# Redesigning a two-helix minibinder against an SH3 domain-containing protein

The target is an SH3 domain-containing protein from Actinomycetota, and the binder is a 65-residue minibinder.

Target sequence: MDPRGAAGGNHVLTCRIIHDHVASYPDAPVFSAGEELTVESRETVWEGWVWCVNREGRGAWVPEGFVTRRGGVCTALRDYDSSELNVRAGDVVEVHEEAAGWLWCRDREGRWGWIPAFCTERREA

Starting binder sequence: MFFRFKNKVLREIFLKLLTKYMHLQTRLHQAERSGGDEAEEERIEEEIKKVKKLIKELLELEKKQ

This is the structural model for those sequences.
């Protein structure tokens, strides 16, 4: 009998929050796969993120790997929800995806959003 | 990924400042789109200036290491 089989029953990763994170801006945009975006020049200090604005003028930081760029015009390669998750130290969240130092998480109440990896015990993302 | 600082505590402080900066830029964009609250826009711009100054000072300190 394989001992590792007994330990591997749940594949959803969880982690504990070690620093509070507050998403303190309203109306986080959602971009659809195939949507045309403009990459605008904003001073970026977090490598791997670009500032993108859709045709309606809604802007958000987007991981570089989620867009393709051609001469100043870019296209979303996938659906992207820019929402962030509010958490407090001690909370436990499910980790579903990592991009450029942030984790796409789900809390116990079923809410979804990005959290900086350094706010969690994983820190490495 | 981004290894600006060898010291873990300083790196965490740096990442918190970067997060704040990204948030303020997003909030500024949203306030500008809404229009009609120039005082809020100015307050956000002032916060951005303060955070940028702190980031610059932290980077200068790291260079001296």
């Amino acid at each position: 009998m394989d001992p590792r089989g007994a330990a591997g029953g749940n594949h959803v990763l969880t982690c504990r929050i070690i620093h509070d994170h507050v998403a303190s801006y309203p109306d986080a945009p959602v971009f659809s796969a195939g949507e045309e975006l403009t990459v605008e020049s904003r001073e970026t200090v977090w490598e791997g993120w670009v500032w993108c604005v859709n045709r309606e003028g809604r802007g958000a930081w987007v991981p570089e790997g989620f867009v393709t760029r051609r001469g100043g015009v870019c296209t979303a390669l996938r659906d992207y929800d820019s929402s962030e998750l509010n958490v407090r130290a001690g909370d436990v969240v499910e980790v579903h995806e990592e991009a450029a130092g942030w984790l796409w998480c789900r809390d116990r109440e079923g809410r979804w959003g990005w959290i900086p990896a350094f706010c969690t015990e994983r820190r490495e993302a | 990924m981004f290894f600006r600082f060898k010291n873990k505590v300083l790196r965490e402080i740096f990442l918190k400042l970067l997060t704040k900066y990204m948030h303020l830029q997003t909030r500024l964009h949203q306030a500008e789109r809404s229009g009609g609250d120039e005082a809020e826009e100015e307050r956000i711009e002032e916060e951005i200036k303060k955070v940028k100054k702190l980031i610059k000072e932290l980077l200068e300190l790291e260079k001296k290491q």

All structures here are computed, and so are the binding outcomes, which are predictions scored from modelled interfaces; nothing has been measured.

## The site

SH3 domains are best known for binding proline-rich peptides, often through a surface lined with aromatic residues. The site here is similarly aromatic: target residues W46, W49, W51, W61, W102, Y25 and F118 supply much of it. Charged residues sit among them, including R42, E43 and E84, and G57 and G59 offer exposed backbone.

The binder meets this surface mainly with helix 1. L15, L18 and M22 pack on tryptophans and their neighbors. Further along, H23, Q25, T26, H29, Q30 and R33 mix packing with hydrogen bonds. E12 forms a salt bridge with target R123, and K52 on helix 2 forms one with target E43.

Each variant below is compared with the baseline, meaning the best design so far. The starting design is the first baseline.

## M22A

M22A leaves the binder's predicted hold on the target much looser than the baseline's. The baseline stays.

M22 lies midway along helix 1, packing on target W46, W49 and W61, while its backbone hydrogen-bonds to W61. The modelled placement of the variant is too uncertain to read contacts for A22. Alanine's small side chain probably cannot fill the space that methionine occupies among three tryptophans.

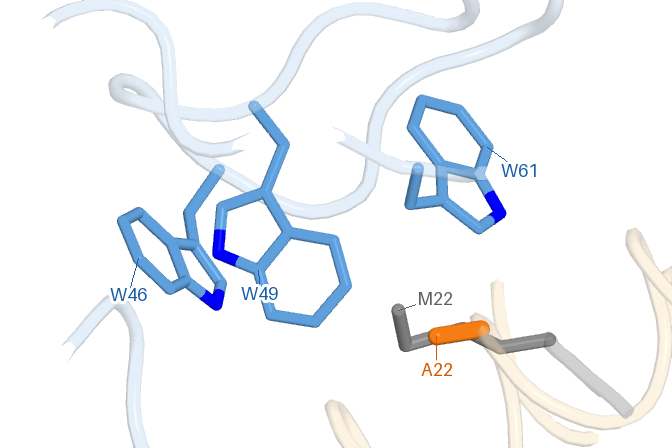
Close-up of M22A, with the old side chain gray, the new one orange, and target residues W46, W49 and W61 blue. Here and below, any dashes link polar atoms that lie close in one sampled model; some don't hold up in repeat predictions, and the text doesn't count them.

## E12K

Binding to the target is assessed for the E12K variant, which is predicted to bind about as strongly as the baseline. The substitution is not carried forward.

E12, near the start of helix 1, forms a salt bridge with target R123. K12 gives that up, as expected from reversing the charge, but packs on and hydrogen-bonds to target H19. One polar contact may roughly offset the other.

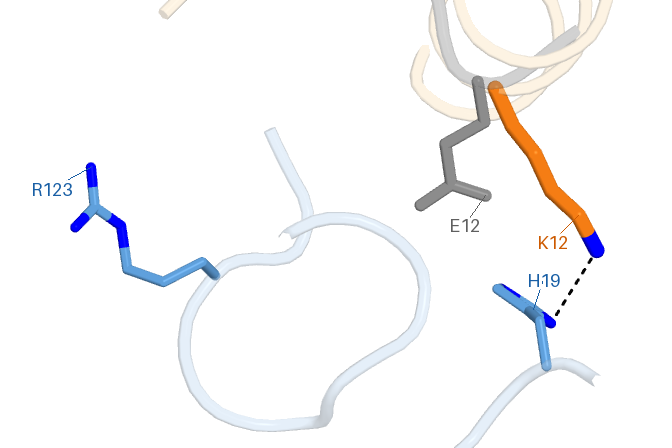
Close-up of E12K, showing target residues H19 and R123.

## T26L and Q30V

Flagging T26L with Q30V: predicted to be looser than the baseline. Neither substitution is kept.

T26 packs on target Y25 and W51 and hydrogen-bonds to W61. L26 packs on W51 and W61, but loses Y25 and the hydrogen bond. One turn on, Q30 packs on Y25 and its side chain bonds to the backbone of D27; V30 keeps only the packing. Two nonpolar side chains thus replace two polar ones, and the lost hydrogen bonds plausibly matter, though the pair cannot be separated.

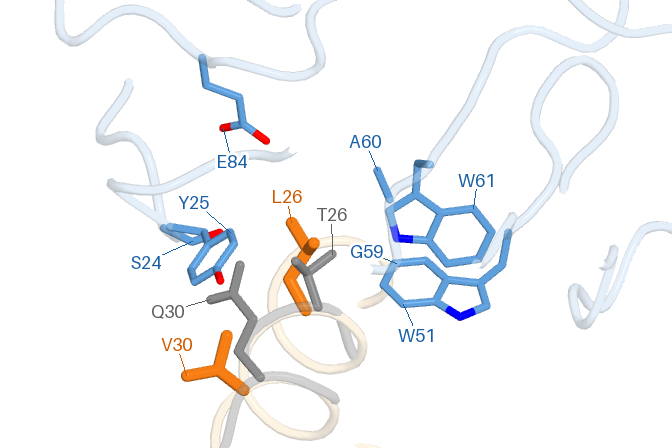
Close-up of T26L and Q30V, showing target residues S24, Y25, W51, G59, A60, W61 and E84.

## H29Y

For H29Y, predicted binding to the target is higher than for the baseline. Y29 is carried forward, and this design becomes the new baseline.

H29 packs on target W51 and V53 and hydrogen-bonds to R42 and to the backbone of G57 and G59. Y29 keeps the bond to G57's backbone and packs more widely, on R42, W51, V53, G57 and G59. The larger aromatic ring probably suits this surface, outweighing the lost hydrogen bonds. E12 also shifts from R123 to H19.

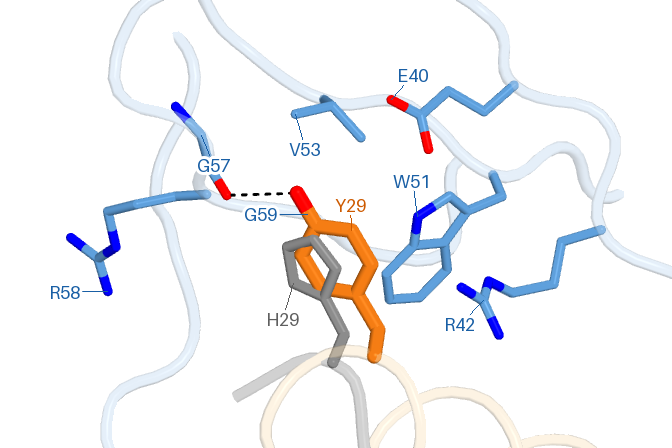
Close-up of H29Y, showing target residues E40, R42, W51, V53, G57, R58 and G59.

## L15Q

Mutation: L15Q | predicted binding call: weakened relative to the baseline. L15 stays.

L15 packs on target W46 and F118. Q15 still reaches F118 but loses W46. A polar side chain is likely a poorer partner for these aromatic residues than leucine is.

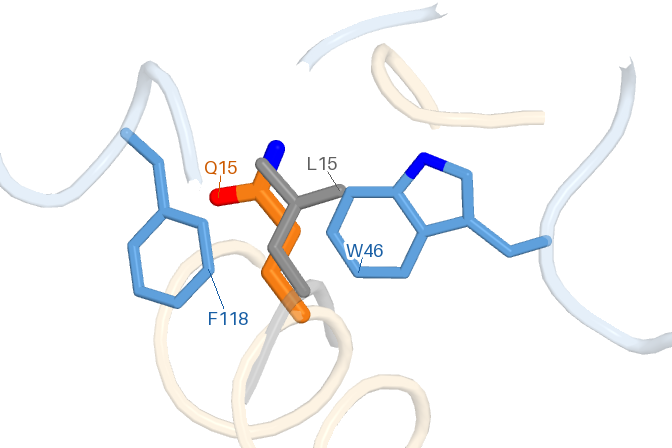
Close-up of L15Q, showing target residues W46 and F118.

## F2T, F3Y and H23Y

Were the binder to take on F2T, F3Y and H23Y together, the predicted result would be a large loss of binding. The baseline is unchanged.

F2 and F3, in the loop before helix 1, have no steady target contact, and their replacements gain little or nothing. H23 packs on target S24 and E84 and hydrogen-bonds to E84. Y23 loses E84 altogether, packing on S24 and Y25 with a backbone hydrogen bond to Y25. L15 also loses W46. The missing E84 contact is a plausible contributor, but the three substitutions are not tested apart.

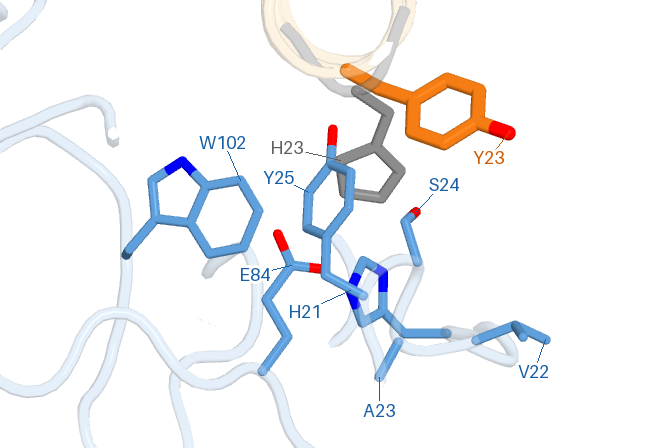
Close-up of H23Y, showing target residues H21, V22, A23, S24, Y25, E84 and W102.

## E12L

E12L leaves the predicted hold on the target about as it was in the baseline. It is not adopted here.

In this baseline, E12 packs on and hydrogen-bonds to target H19. L12 gives up the hydrogen bond, keeps H19 and adds packing on F118. The nonpolar gain may simply balance the polar loss.

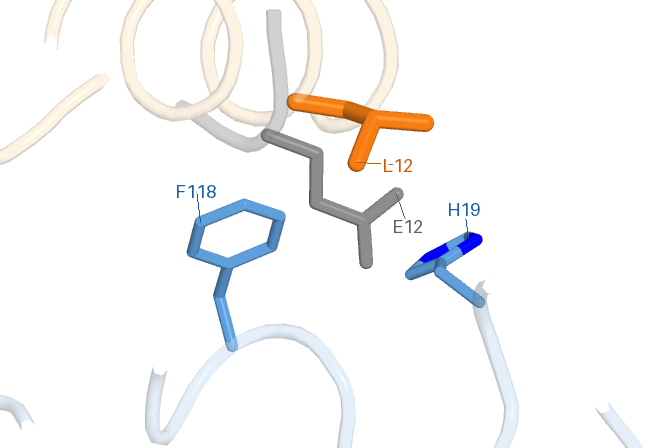
Close-up of E12L, showing target residues H19 and F118.

## L15M and R33P

Binding to the target is assessed for the L15M, R33P variant; it is predicted to bind less strongly than the baseline. Both original residues remain.

M15 keeps target F118 but loses W46. At the far end of helix 1, R33 packs on G57, and its side chain hydrogen-bonds to the backbone of E56 and G57; P33 makes no steady contact. Proline cannot reproduce arginine's long, charged side chain, which probably contributes to the loss. The share due to L15M is unknown.

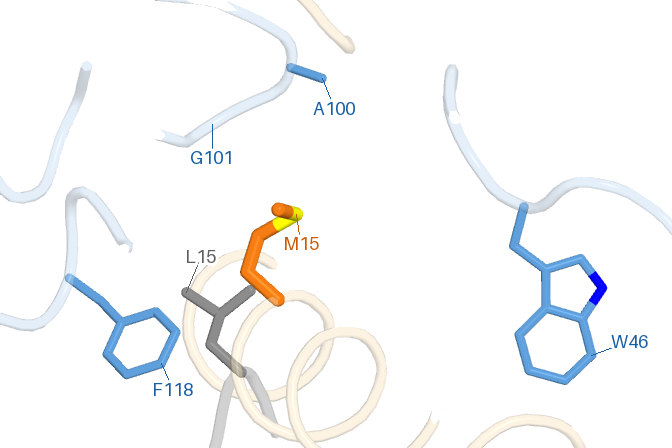
Close-up of L15M, showing target residues W46, A100, G101 and F118.

## T19V, Y21L and Q25S

Flagging T19V, Y21L and Q25S: predicted to be tighter than the baseline. All three are carried forward into a new baseline.

T19 packs only on target W102, whereas V19 packs on W46, W102, P116 and F118. L21 loses Y21's hydrogen bond to the backbone of E43 and its packing on V45, but keeps E43 and T44. S25 gives up Q25's packing on R42 and W61; its side chain bonds to the backbone of E43, and its own backbone bonds to R42. The clearest gain in contacts is at V19, where a nonpolar side chain suits nonpolar neighbors, but the benefit belongs to the set.

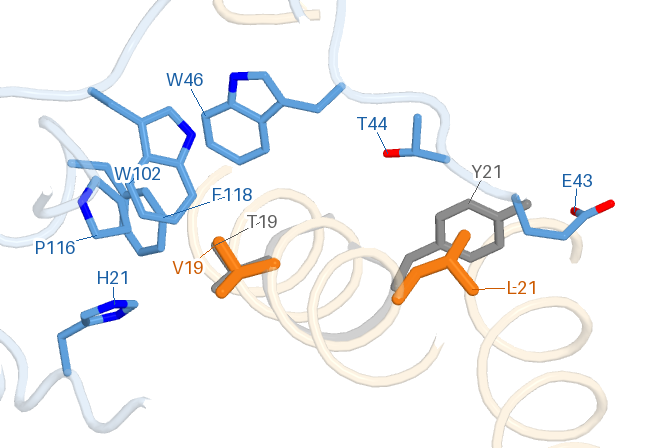
Close-up of T19V and Y21L, showing target residues H21, E43, T44, W46, W102, P116 and F118.

## E12L and L18A

For E12L with L18A, predicted binding to the target is higher than for the baseline. Both substitutions are carried forward, setting a new baseline.

L12 again trades a hydrogen bond to target H19 for packing on H19 and F118. A18 keeps L18's contact with W46 but drops V45, which F14 now packs on. S25 regains packing on W61, and Y29 adds G59. The smaller A18 may let neighboring side chains settle better. E12L alone was neutral in an earlier baseline, but that does not isolate the effect of L18A here.

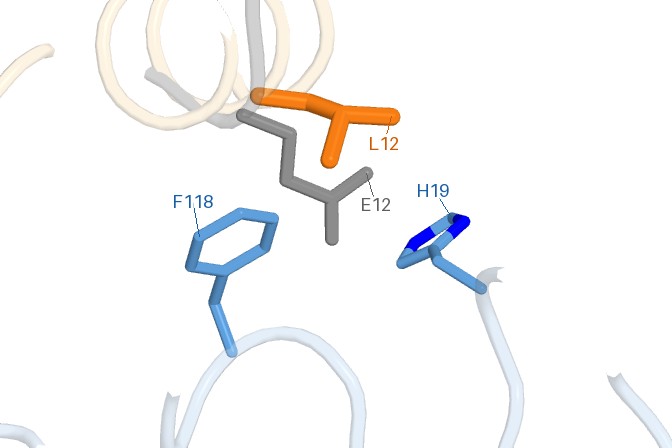
Close-up of E12L, showing target residues H19 and F118.

## L12W, E32K and R33Q

Mutation: L12W, E32K, R33Q | predicted binding call: weakened relative to the baseline. None is kept.

W12 keeps packing on target H19 and F118 and adds a hydrogen bond to H19. E32 has a salt bridge with R42, which K32 loses; like charges now face each other there. Q33 keeps a hydrogen bond to the backbone of G57 but loses the one to E56 and the packing on G57. The lost charge pairing is a likely cost, though not an isolated one.

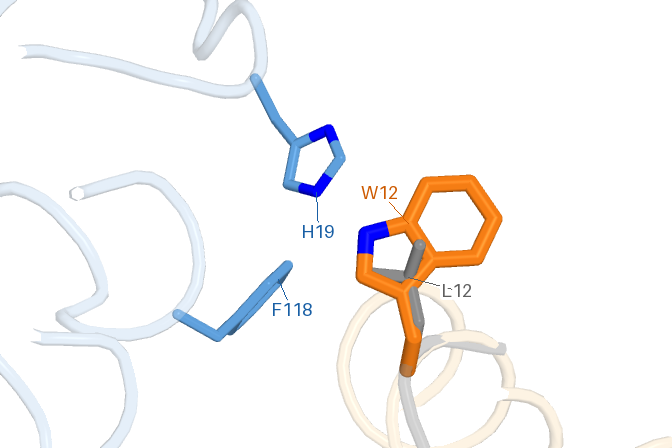
Close-up of L12W, showing target residues H19 and F118.

## M1L and L15Q

Were the binder to take on M1L and L15Q, the predicted result would be essentially no change in binding. The baseline stands.

M1 touches target E47 only lightly, and L1 has no steady contact. Q15 again keeps F118 and loses W46, yet without the earlier penalty. V19 now also packs on both residues, which may cushion the loss.

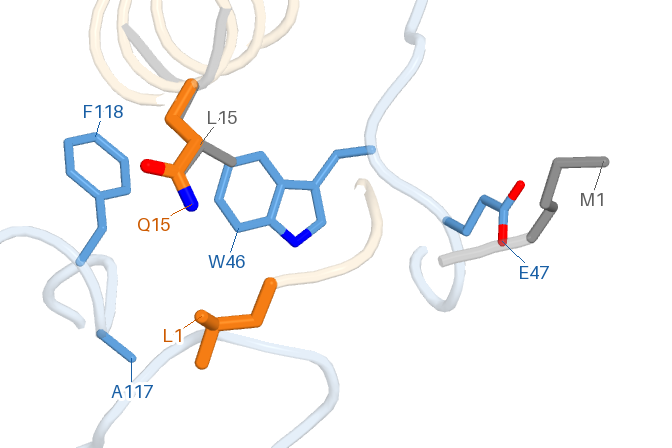
Close-up of L15Q and M1L, showing target residues W46, E47, A117 and F118.

## L12K, F14Y and L21F

Together, L12K, F14Y and L21F leave the predicted hold on the target looser than the baseline's. All three are set aside.

K12 hydrogen-bonds to target H19 but loses F118. Y14 has only a slight contact with V45, where F14 packs. F21 keeps E43 and T44 and adds V45. Elsewhere, S25 loses W61 and I48 loses E43. Weaker nonpolar packing at positions 12 and 14 may explain the result, but no single substitution can be blamed.

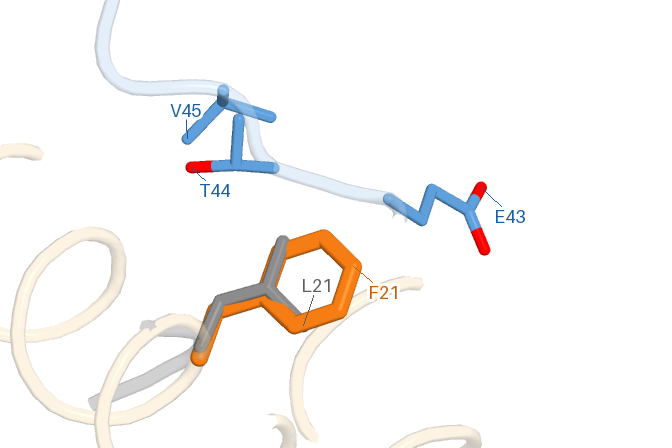
Close-up of L21F, showing target residues E43, T44 and V45.

## M1L and K16F

Binding to the target is assessed for the M1L, K16F variant, which is predicted to bind about as strongly as the baseline. It is not carried forward.

L1 makes only light contact with target W46 and E47. K16 packs on F118; F16 keeps that and adds H19. The extra aromatic packing brings no predicted gain, and the contacts do not explain why.

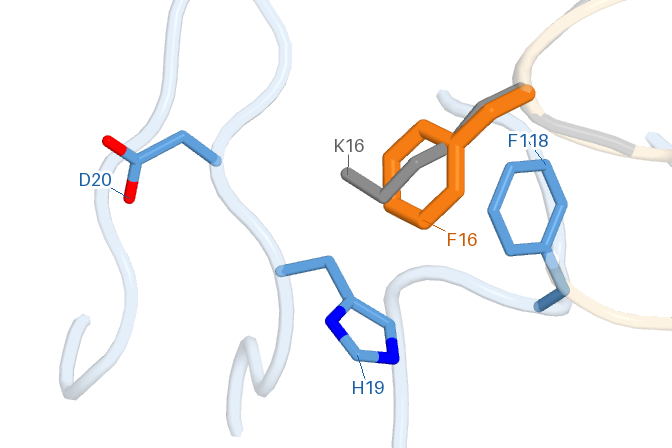
Close-up of K16F, showing target residues H19, D20 and F118.

## M1H and L15Q

Flagging M1H with L15Q: predicted to be nearly indistinguishable from the baseline, which stays in place.

H1 only grazes target E47 and G101. Q15 once more retains F118 without W46, while Q30 gains a hydrogen bond to the backbone of D27. The W46 contact from position 15 again seems dispensable in this baseline.

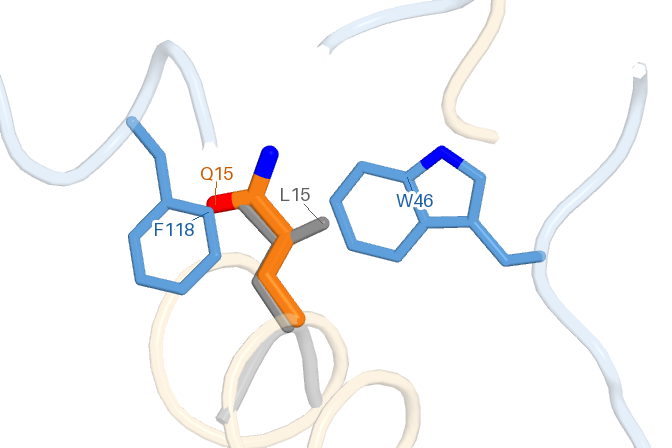
Close-up of L15Q, showing target residues W46 and F118.

## L15H

For L15H, predicted binding to the target is steady relative to the baseline, and L15 is retained.

H15 packs on target F118 but not W46, the same pattern as Q15. Its aromatic ring may preserve enough of the F118 contact to compensate.

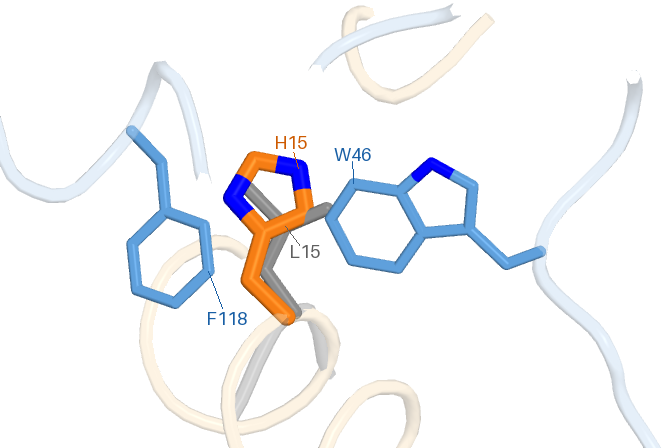
Close-up of L15H, showing target residues W46 and F118.

## The best design

The best design is the baseline set by E12L with L18A. It also carries H29Y, T19V, Y21L and Q25S, and is predicted to bind far more strongly than the starting design.

Final binder sequence: MFFRFKNKVLRLIFLKLAVKLMHLSTRLYQAERSGGDEAEEERIEEEIKKVKKLIKELLELEKKQ

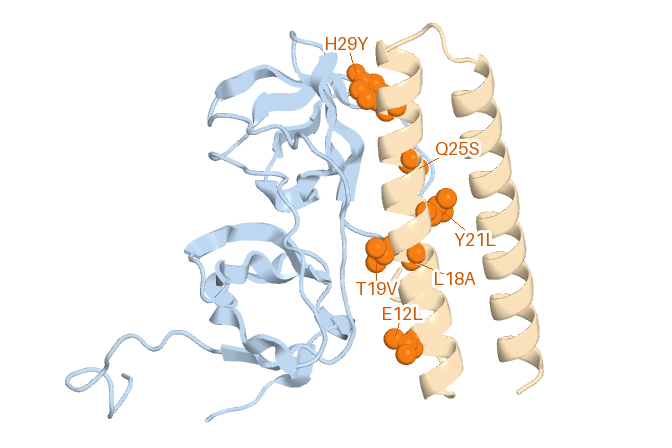
The whole final complex, with the target pale blue, the binder pale orange, and side chains that differ from the start shown as orange spheres.

## What this target wants from a binder

The predictions favor a helix that lays nonpolar side chains along the target's aromatic surface and places polar groups where they have partners. M22 is the clearest anchor: keep a long nonpolar side chain among W46, W49 and W61, and avoid cutting it to alanine. At position 29, tyrosine is favored over histidine, combining broad packing with a hydrogen bond to G57's backbone.

Valine at 19 and alanine at 18 belong to improved sets, so their individual value is likely but unproven. Leucine at 21 and serine at 25 carry the same doubt. Position 12 tolerates lysine or leucine when changed alone; leucine also belongs to an improved set. Position 15 depends on context: glutamine is costly in an earlier baseline but tolerated in the final one, as is histidine.

Polar contacts deserve care. The predictions favor keeping H23 near E84, T26 near W61, E32 opposite R42, and R33 at the backbone of E56 and G57. Variants that disturb these contacts all fare worse, but always with other substitutions alongside. Avoid trading such partners for nonpolar bulk or a like charge, and do not assume that more contact means stronger binding: K16F adds packing with no predicted benefit.